The target is a Knr4/Smi1-like domain-containing protein from Paracoccus.

Target sequence: MDWSAELRSALPPPAHVAAAPSAADWAAAEAALGVTLPADYKQFLSEWGPAQVGAFFYTLSPGHPNRVVELVEKARYVTHALGTLKAHHPRTYTAPVFPDEGGFLAWGLTDNGDFLGWMVTGGDPAAWPAAVWGEEEGTPEVFEGTGFGALMAGIVTGTIRPAAFPADVWDEMPLAMEPLASE

Starting minibinder sequence: YREERFRRAREVLRAAVEIEPGEGLDENTAVFFLKTDDGRYYVLFLLIADGEVLDPRLVEVEPQ

Co-folded model of the target and the binder:
């Protein structure tokens, strides 16, 4: 079953999608980051929209009016934070951070301060594995062969449970979704 | 979850005996290197807008 069919079965898309990125928002984000972003990520944001999931984690999206969940602004913040930690603690923080080759690029965050992202492994965004970087961890948990959509569907259905996520996230299943409209 | 991160950041700041500013990304970011009275070390990252902390991130680290 593809990720979108699996996700729709557990969590139907809303009738109205607020704050979905415009074509201009996508173009600006891709220009600012210097990459083409994955098609499954674009599909999710167009069909479900920017979202809080399971009352625990949040998507980032291009052009969102809330700076905390805007993709490019948060990518700059994450790169700066992890880069600071790598510079000062290079034996602990050994994984690459975007825009370094193969580096972590965030697309989500948790209420515990973890990041969800991709390892940007090359020019084909469809091949980027999803990853979860726990707040106190020097390296992310990489989900090889699993993209944004598959990780989202897996988390929502409880079939993928990132190590950084507390078990009580899944106390009520399937996970609910709240739109991240304007703030 | 989120309230605990804010509480933890405030607690560590209150216990700090050494506070050294780090280099922020811009006017809306701040970095602090902290040593608390129990001898532990932290890096605190803040995202700030309109005078409010939006997203504290506190990471315990080893001494340099």
């Amino acid at each position: 079953m593809d990720w979108s069919a699996e996700l729709r079965s557990a969590l139907p898309p809303p009738a109205h999608v607020a704050a979905a990125p415009s074509a201009a928002d996508w173009a600006a984000a891709e220009a600012a980051l210097g990459v083409t972003l994955p098609a499954d990520y674009k599909q999710f944001l167009s069909e479900w929209g920017p979202a809080q999931v399971g009352a625990f984690f949040y998507t980032l999206s291009p052009g969102h009016p809330n700076r905390v969940v805007e993709l490019v602004e948060k990518a700059r913040y994450v790169t700066h934070a992890l880069g600071t930690l790598k510079a000062h603690h290079p034996r602990t923080y050994t994984a690459p951070v975007f825009p370094d080759e193969g580096g972590f690029l965030a697309w989500g965050l948790t209420d515990n301060g973890d990041f969800l992202g991709w390892m940007v492994t090359g020019g084909d965004p469809a091949a980027w594995p999803a990853a979860v970087w726990g707040e106190e961890e020097g390296t992310p948990e990489v989900f090889e062969g699993t993209g944004f959509g598959a990780l989202m569907a897996g988390i929502v259905t409880g079939t993928i449970r990132p190590a950084a996520f507390p078990a009580d996230v899944w106390d009520e299943m399937p996970l609910a979704m709240e739109p991240l409209a304007s703030e | 979850y989120r309230e605990e991160r804010f509480r933890r950041a405030r607690e560590v700041l209150r216990a700090a005996v050494e506070i050294e500013p780090g280099e922020g990304l811009d006017e809306n970011t701040a970095v602090f290197f902290l040593k608390t009275d129990d001898g532990r070390y932290y890096v605190l990252f803040l995202l700030i807008a309109d005078g409010e902390v939006l997203d504290p991130r506190l990471v315990e680290v080893e001494p340099q």

The structures and the changes in binding described here were all predicted by computation, and none was measured.

## Trial 1: Y1L, V31M, Q64L

With Y1L, V31M and Q64L, the binder ranked far lower than the starting design, which remained the parent. At the binder's N-terminus, Y1 had rested against target F56, D111 and P166 and hydrogen-bonded to D168. Binder V31, on strand 2, had grazed target H80 and T84, while the C-terminal Q64 lay against target H89. Leucine cannot supply tyrosine's hydrogen bond, but the variant could not be placed reliably on the target, so the cause stayed uncertain.

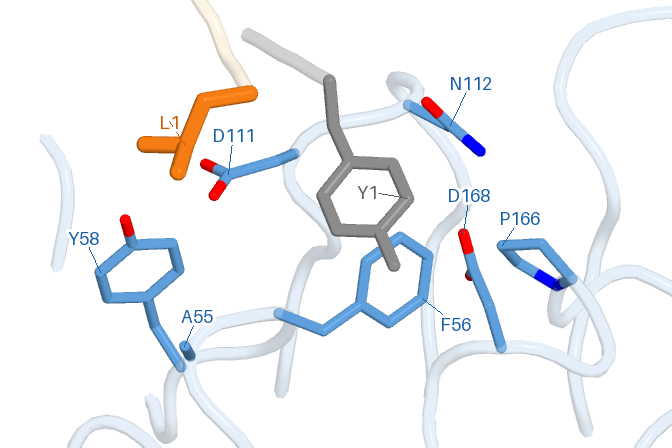
Y1L laid onto the parent's pose, with the old side chain gray, the new one orange, and target residues including F56, D111 and D168 blue. These views use one predicted model apiece and draw its polar contacts as dashes; some don't hold up in repeat predictions, and the text doesn't count them.

## Trial 2: Y1R, T29S

Y1R and T29S raised computed binding, and this variant became the parent. Arginine kept the binder's N-terminus against target F56 and D111, gave up P166, and replaced the hydrogen bond to D168 with a salt bridge. On binder strand 2, the smaller serine lost threonine's contact with target Y77, and binder F45 lost that ring too. A positive charge beside acidic residues is the likelier source of the gain, though neither change was tried alone.

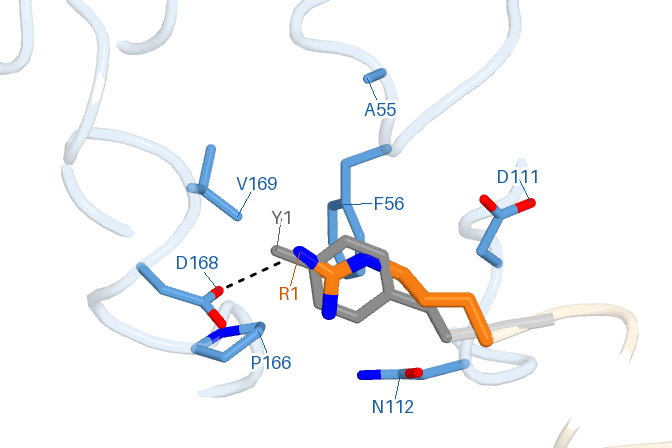
Y1R beside target F56, D111, P166 and D168.

## Trial 3: E23F, L25Y, V31L, L46F

Computed binding went down sharply with E23F, L25Y, V31L and L46F, so the parent stayed. Binder loop position 23 kept its backbone hydrogen bond to target H80. Nearby, tyrosine at 25 retained leucine's contacts with target R76 and H80, reached Y77 and hydrogen-bonded to E73. In the binder's strands, L31 settled against target T84, while position 46 lost a marginal contact with target Y77. Binder L54 also left target V68, but the contacts were mostly gains and do not explain the drop.

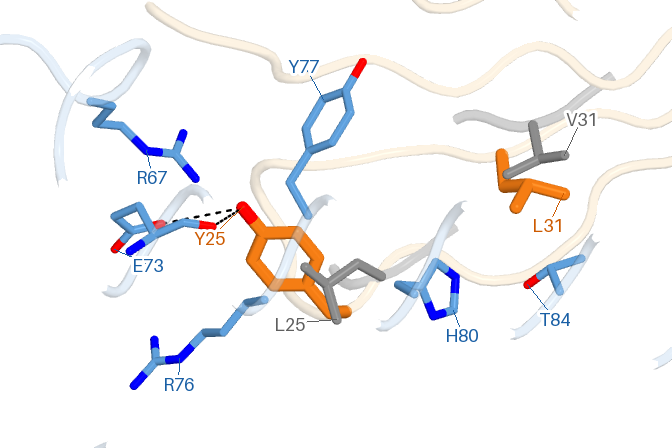
L25Y and V31L with target E73, R76, Y77, H80 and T84.

## Trial 4: L25N, L54W

The pair L25N and L54W was expected to reduce affinity greatly and was set aside. Binder L25 had lain against R76 and H80 on a target helix, whereas the polar asparagine only brushed H80. On strand 4, binder L54 had contacted target R67 and V68, and the bulkier tryptophan kept only V68. Binder F45 and V59 also lost target T84 and L85, respectively. Lost nonpolar packing may have outweighed the new contacts made by binder S29 and V31.

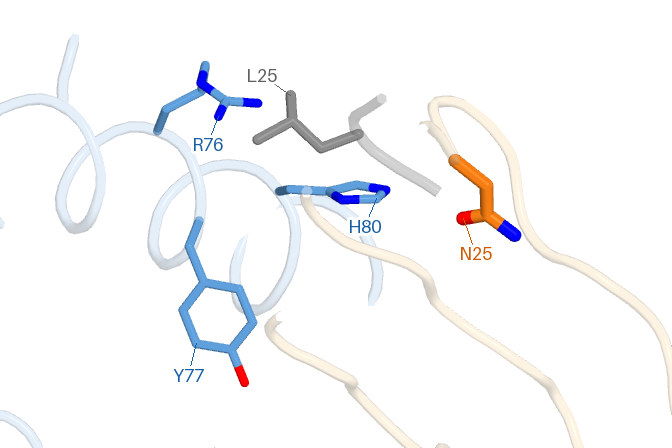
L25N near target R76, Y77 and H80.

## Trial 5: L47F

On its own, L47F left computed binding about the same and was not kept. Leucine on binder strand 3 had only skimmed target V68, K74 and Y77, while phenylalanine sat against R67, V68 and Y77. So there was room for a ring here, but closer contact did not by itself improve the ranking.

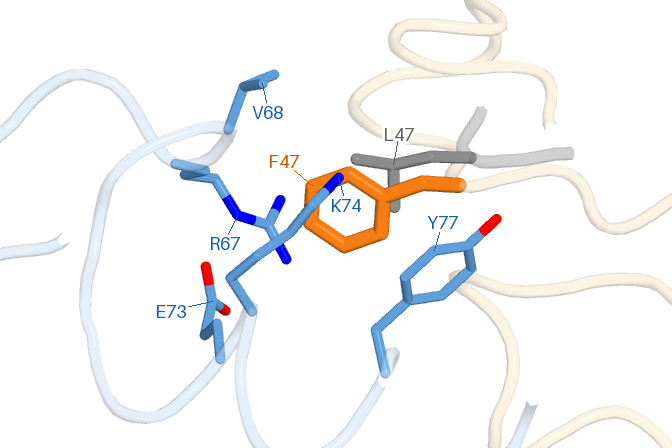
L47F among target R67, V68, E73, K74 and Y77.

## Trial 6: L54I, L58K, V59Y, V61N

A variant carrying L54I, L58K, V59Y and V61N ranked far lower, leaving the parent in place. These changes ran along binder strand 4 and the following loop. In the parent, L54 had met target R67 and V68, V59 had met target L85, and V61 target H89, while L58 hardly reached target E135. Making this nonpolar stretch more polar may have hurt, but there was no dependable model of the complex to confirm it.

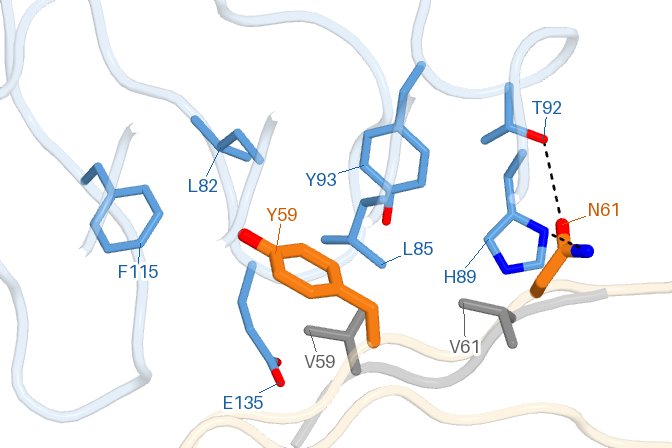
V59Y and V61N with target L85, H89, Y93 and F115.

## Trial 7: V31L, F33Q, V61Y

V31L, F33Q and V61Y sent computed binding far down and were discarded. On binder strand 2, F33 had covered target T84 and H88, with its neighbor V31 at the fringe of target H80 and T84. Binder V61 had leaned on target H89. Trading a flat aromatic face for a flexible amide plausibly cost packing, although the variant's placement was too uncertain to tell, and the other changes may have contributed.

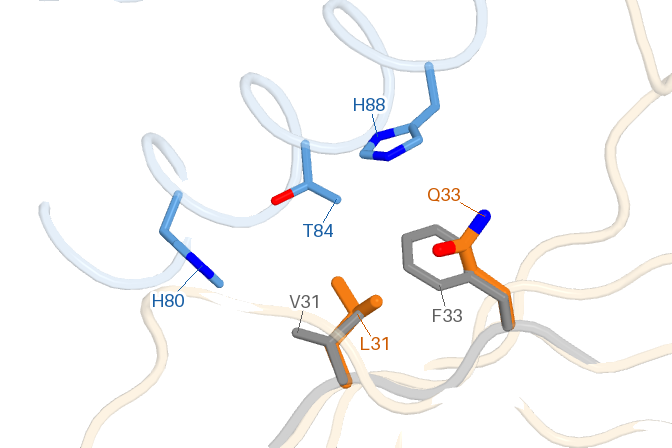
V31L and F33Q laid onto the parent's pose, beside target H80, T84 and H88.

## Trial 8: V59F

The single change V59F was expected to enhance affinity, and it was carried forward. Valine on binder strand 4 had reached target L85, and phenylalanine spanned both L85 and F115. Binder F45 and L47 gained backbone hydrogen bonds to target Y77, though binder D26 lost its salt bridge to target R76. Here we can credit one substitution, probably because its ring filled a hydrophobic patch more fully.

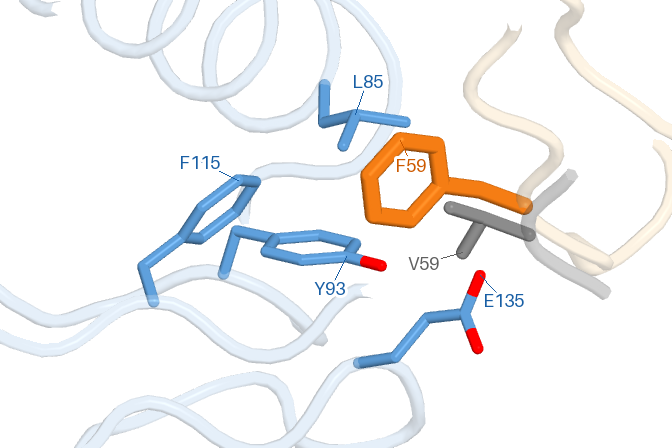
V59F with target L85, Y93, F115 and E135.

## Trial 9: G24P

With G24P, the design ranked higher and became the parent. This binder loop position only grazed target H80, both before and after, so contacts do not account for the gain. Glycine allows many backbone shapes and proline few, and one possibility is that proline held the loop in a shape suited to the target.

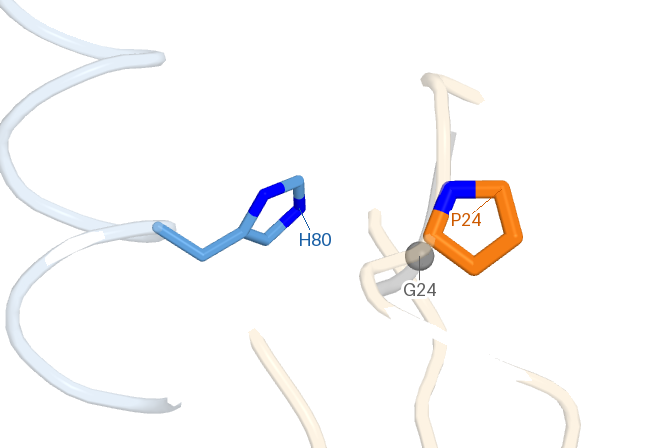
G24P next to target H80.

## Trial 10: L25H, D55M, P56I

Together, L25H, D55M and P56I lowered computed binding steeply, and the parent was retained. Binder L25 had nestled against target R76 and H80. On binder strand 4, D55 had formed a salt bridge with target K74 and contacted Y77, which binder P56 touched only lightly. Methionine cannot form that bridge, and histidine is more polar than leucine. Either could have mattered, but the prediction gave no trustworthy arrangement to inspect.

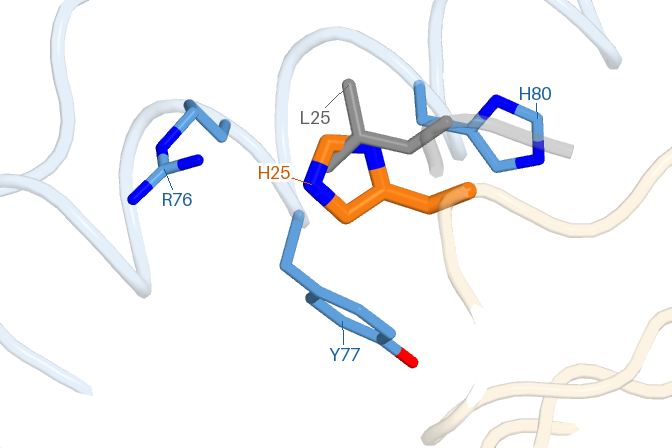
L25H near target R76, Y77 and H80.

## Trial 11: L47F, I48L, A49E, P56L

Computed binding went up with L47F, I48L, A49E and P56L, and all were kept. On binder strand 3, position 47 extended its reach from target Y77 to R67, V68 and K74 as well, and the backbone of binder L48 hydrogen-bonded to target R67. Binder positions 49 and 56 remained peripheral, near target R67 and Y77, respectively. Recall that L47F alone had been neutral. The gain therefore probably depended on its companions, or on the changes the parent had acquired since.

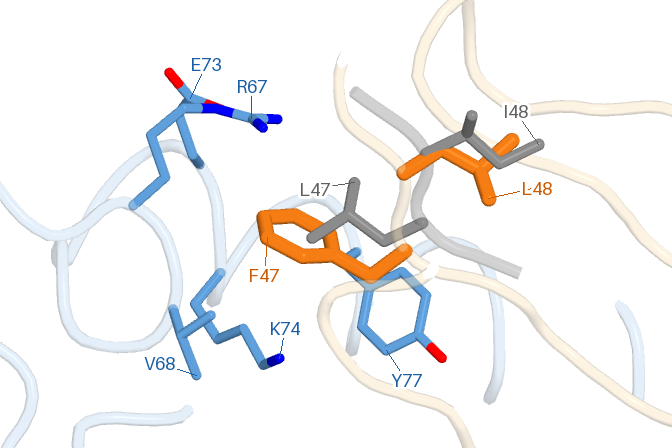
L47F and I48L with target R67, V68, K74 and Y77.

## Trial 12: L58N

L58N ranked about level with the parent and was not adopted. At this position on binder strand 4, leucine and asparagine alike made only glancing contact with target E135. Binder R1 lost a backbone hydrogen bond to target N112, with no evident cost. The side chain at 58 seemed to contribute little to the interface.

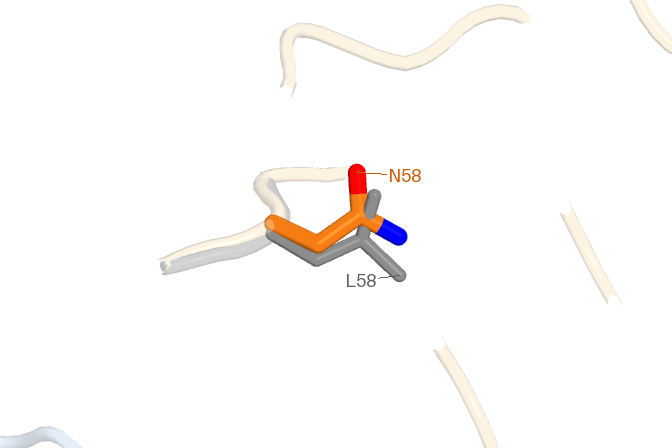
L58N, with no target residue close enough to be drawn.

## Trial 13: E62H

Expected affinity was essentially unchanged by E62H, so the parent stood. In the binder's C-terminal loop, position 62 went from brushing target H89 to making a backbone hydrogen bond with it. Meanwhile, binder Q64 lost its hydrogen bond to the backbone of target H88. The gain and the loss may simply have cancelled.

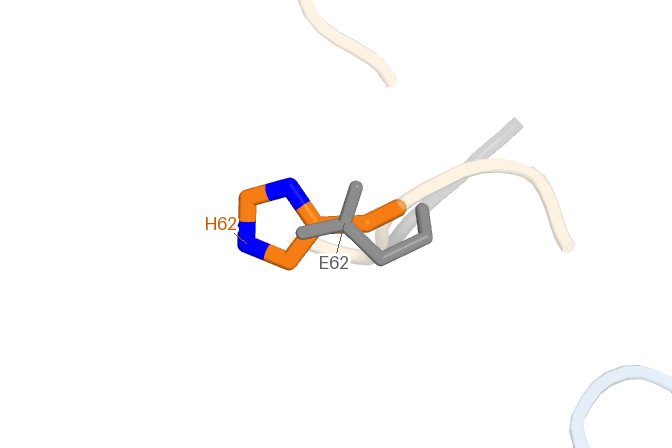
E62H, shown without target residues because none is near enough to draw.

## Trial 14: R1S, E23L, F59L, V61N

The combination of R1S, E23L, F59L and V61N ranked far below the parent and was dropped. Binder R1 had lain against target F56 and D111, and the backbone of binder E23 had bonded to target H80. Binder F59 had covered target L85 and F115, with binder V61 against target H89. Serine removed the positive charge beside an acidic patch, and asparagine made a nonpolar contact polar. Both are plausible costs, but no reliable binding geometry emerged.

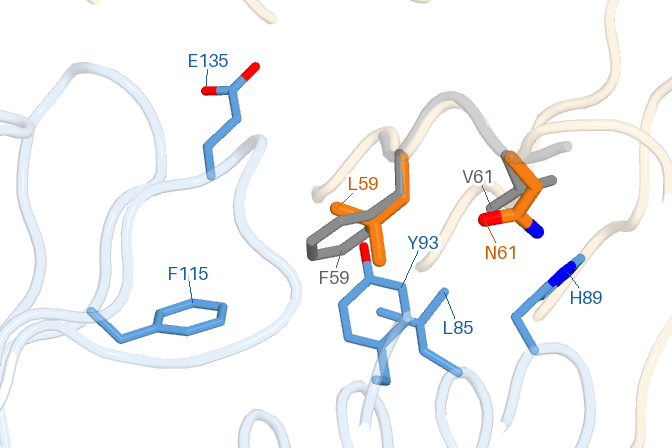
F59L and V61N laid onto the parent's pose, near target L85, H89 and F115.

## Trial 15: R5N, S29N, R57Y

R5N, S29N and R57Y were expected to reduce affinity, and the parent was kept. On the binder's helix, R5 had hydrogen-bonded to the backbone of target D111 and rested on N112, a loop the shorter asparagine scarcely reached. On binder strand 4, tyrosine at 57 kept target F115 and gained V78 and a hydrogen bond to K74, but the bonds to G113 and Y77 disappeared. Binder N29 gained contact with target Y77 as binder F45 lost it. A looser hold on the target's D111 to G113 segment could explain the decline.

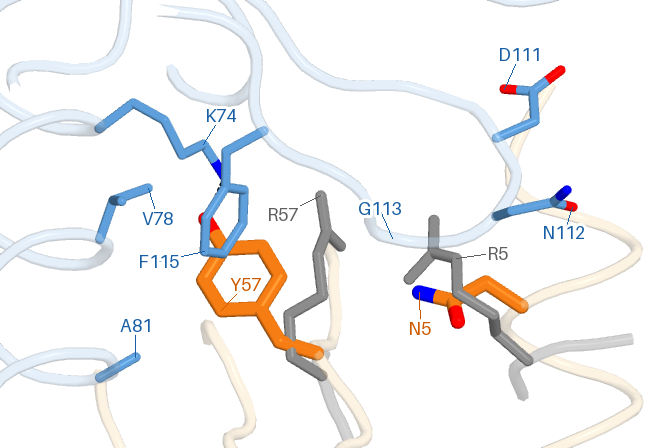
R57Y and R5N with target K74, V78, D111, N112, G113 and F115.

## Trial 16: D26N, R57I, F59V

With D26N, R57I and F59V, computed binding rose, and the variant replaced the parent. Binder loop position 26 had no lasting target contact in either form. Isoleucine at 57 gave up target G113 but kept F115 and the backbone hydrogen bond to Y77, and now also pressed against the Y77 ring. Binder position 59, a valine again, kept target L85 and lost F115.

Notice that this reversed an earlier gain. Perhaps a nonpolar residue at 57 made the large ring at 59 unnecessary, but the changes were not separated.

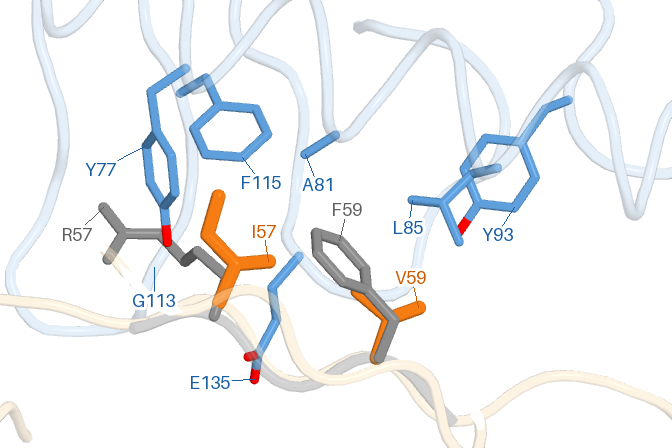
R57I and F59V with target Y77, A81, L85 and F115.

## What the predictions favored

The design from trial 16 was the best overall. It ranked far higher than the start and had a confidently predicted interface. It carried Y1R, G24P, D26N, T29S, L47F, I48L, A49E, P56L and R57I.

Final sequence: RREERFRRAREVLRAAVEIEPGEPLNENSAVFFLKTDDGRYYVLFLFLEDGEVLDLILVEVEPQ

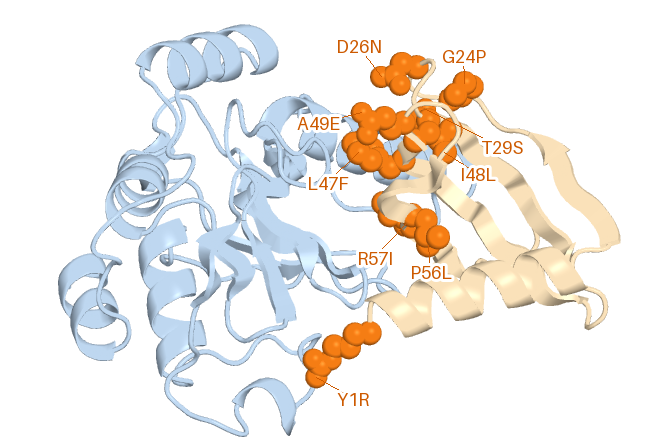
The whole final complex, with the target pale blue, the binder pale orange, and side chains that differ from the start as orange spheres.

So what does this target want from a binder? The predictions favored a nonpolar sheet face laid along the target's helical stretch from E73 to H88. Aromatic binder residues carried much of it: F33 against target T84 and H88, F45 against target Y77, A81, T84 and L85, and F47 between that stretch and target R67 and V68. Aliphatic side chains at binder positions 25, 43, 54 and 61 surrounded them. Target L85 and F115 were well served by binder F59 alongside R57, or by I57 alongside V59.

Around that face, the favored designs had arginines at binder positions 1 and 5 for the target's acidic region around D111 and D168, aspartate at 55 opposite target K74, and proline in the loop at 24. Binder positions 58 and 62 tolerated the single changes tried.

The predictions argued against shortening those arginines, removing the charge at binder position 55, or putting more polar side chains at 25, 33, 59 and 61. Each of those warnings came from changes made in groups, so none is firm for a single position. Nor did the predictions reward added contacts as such, since some variants gained them and still ranked level or lower.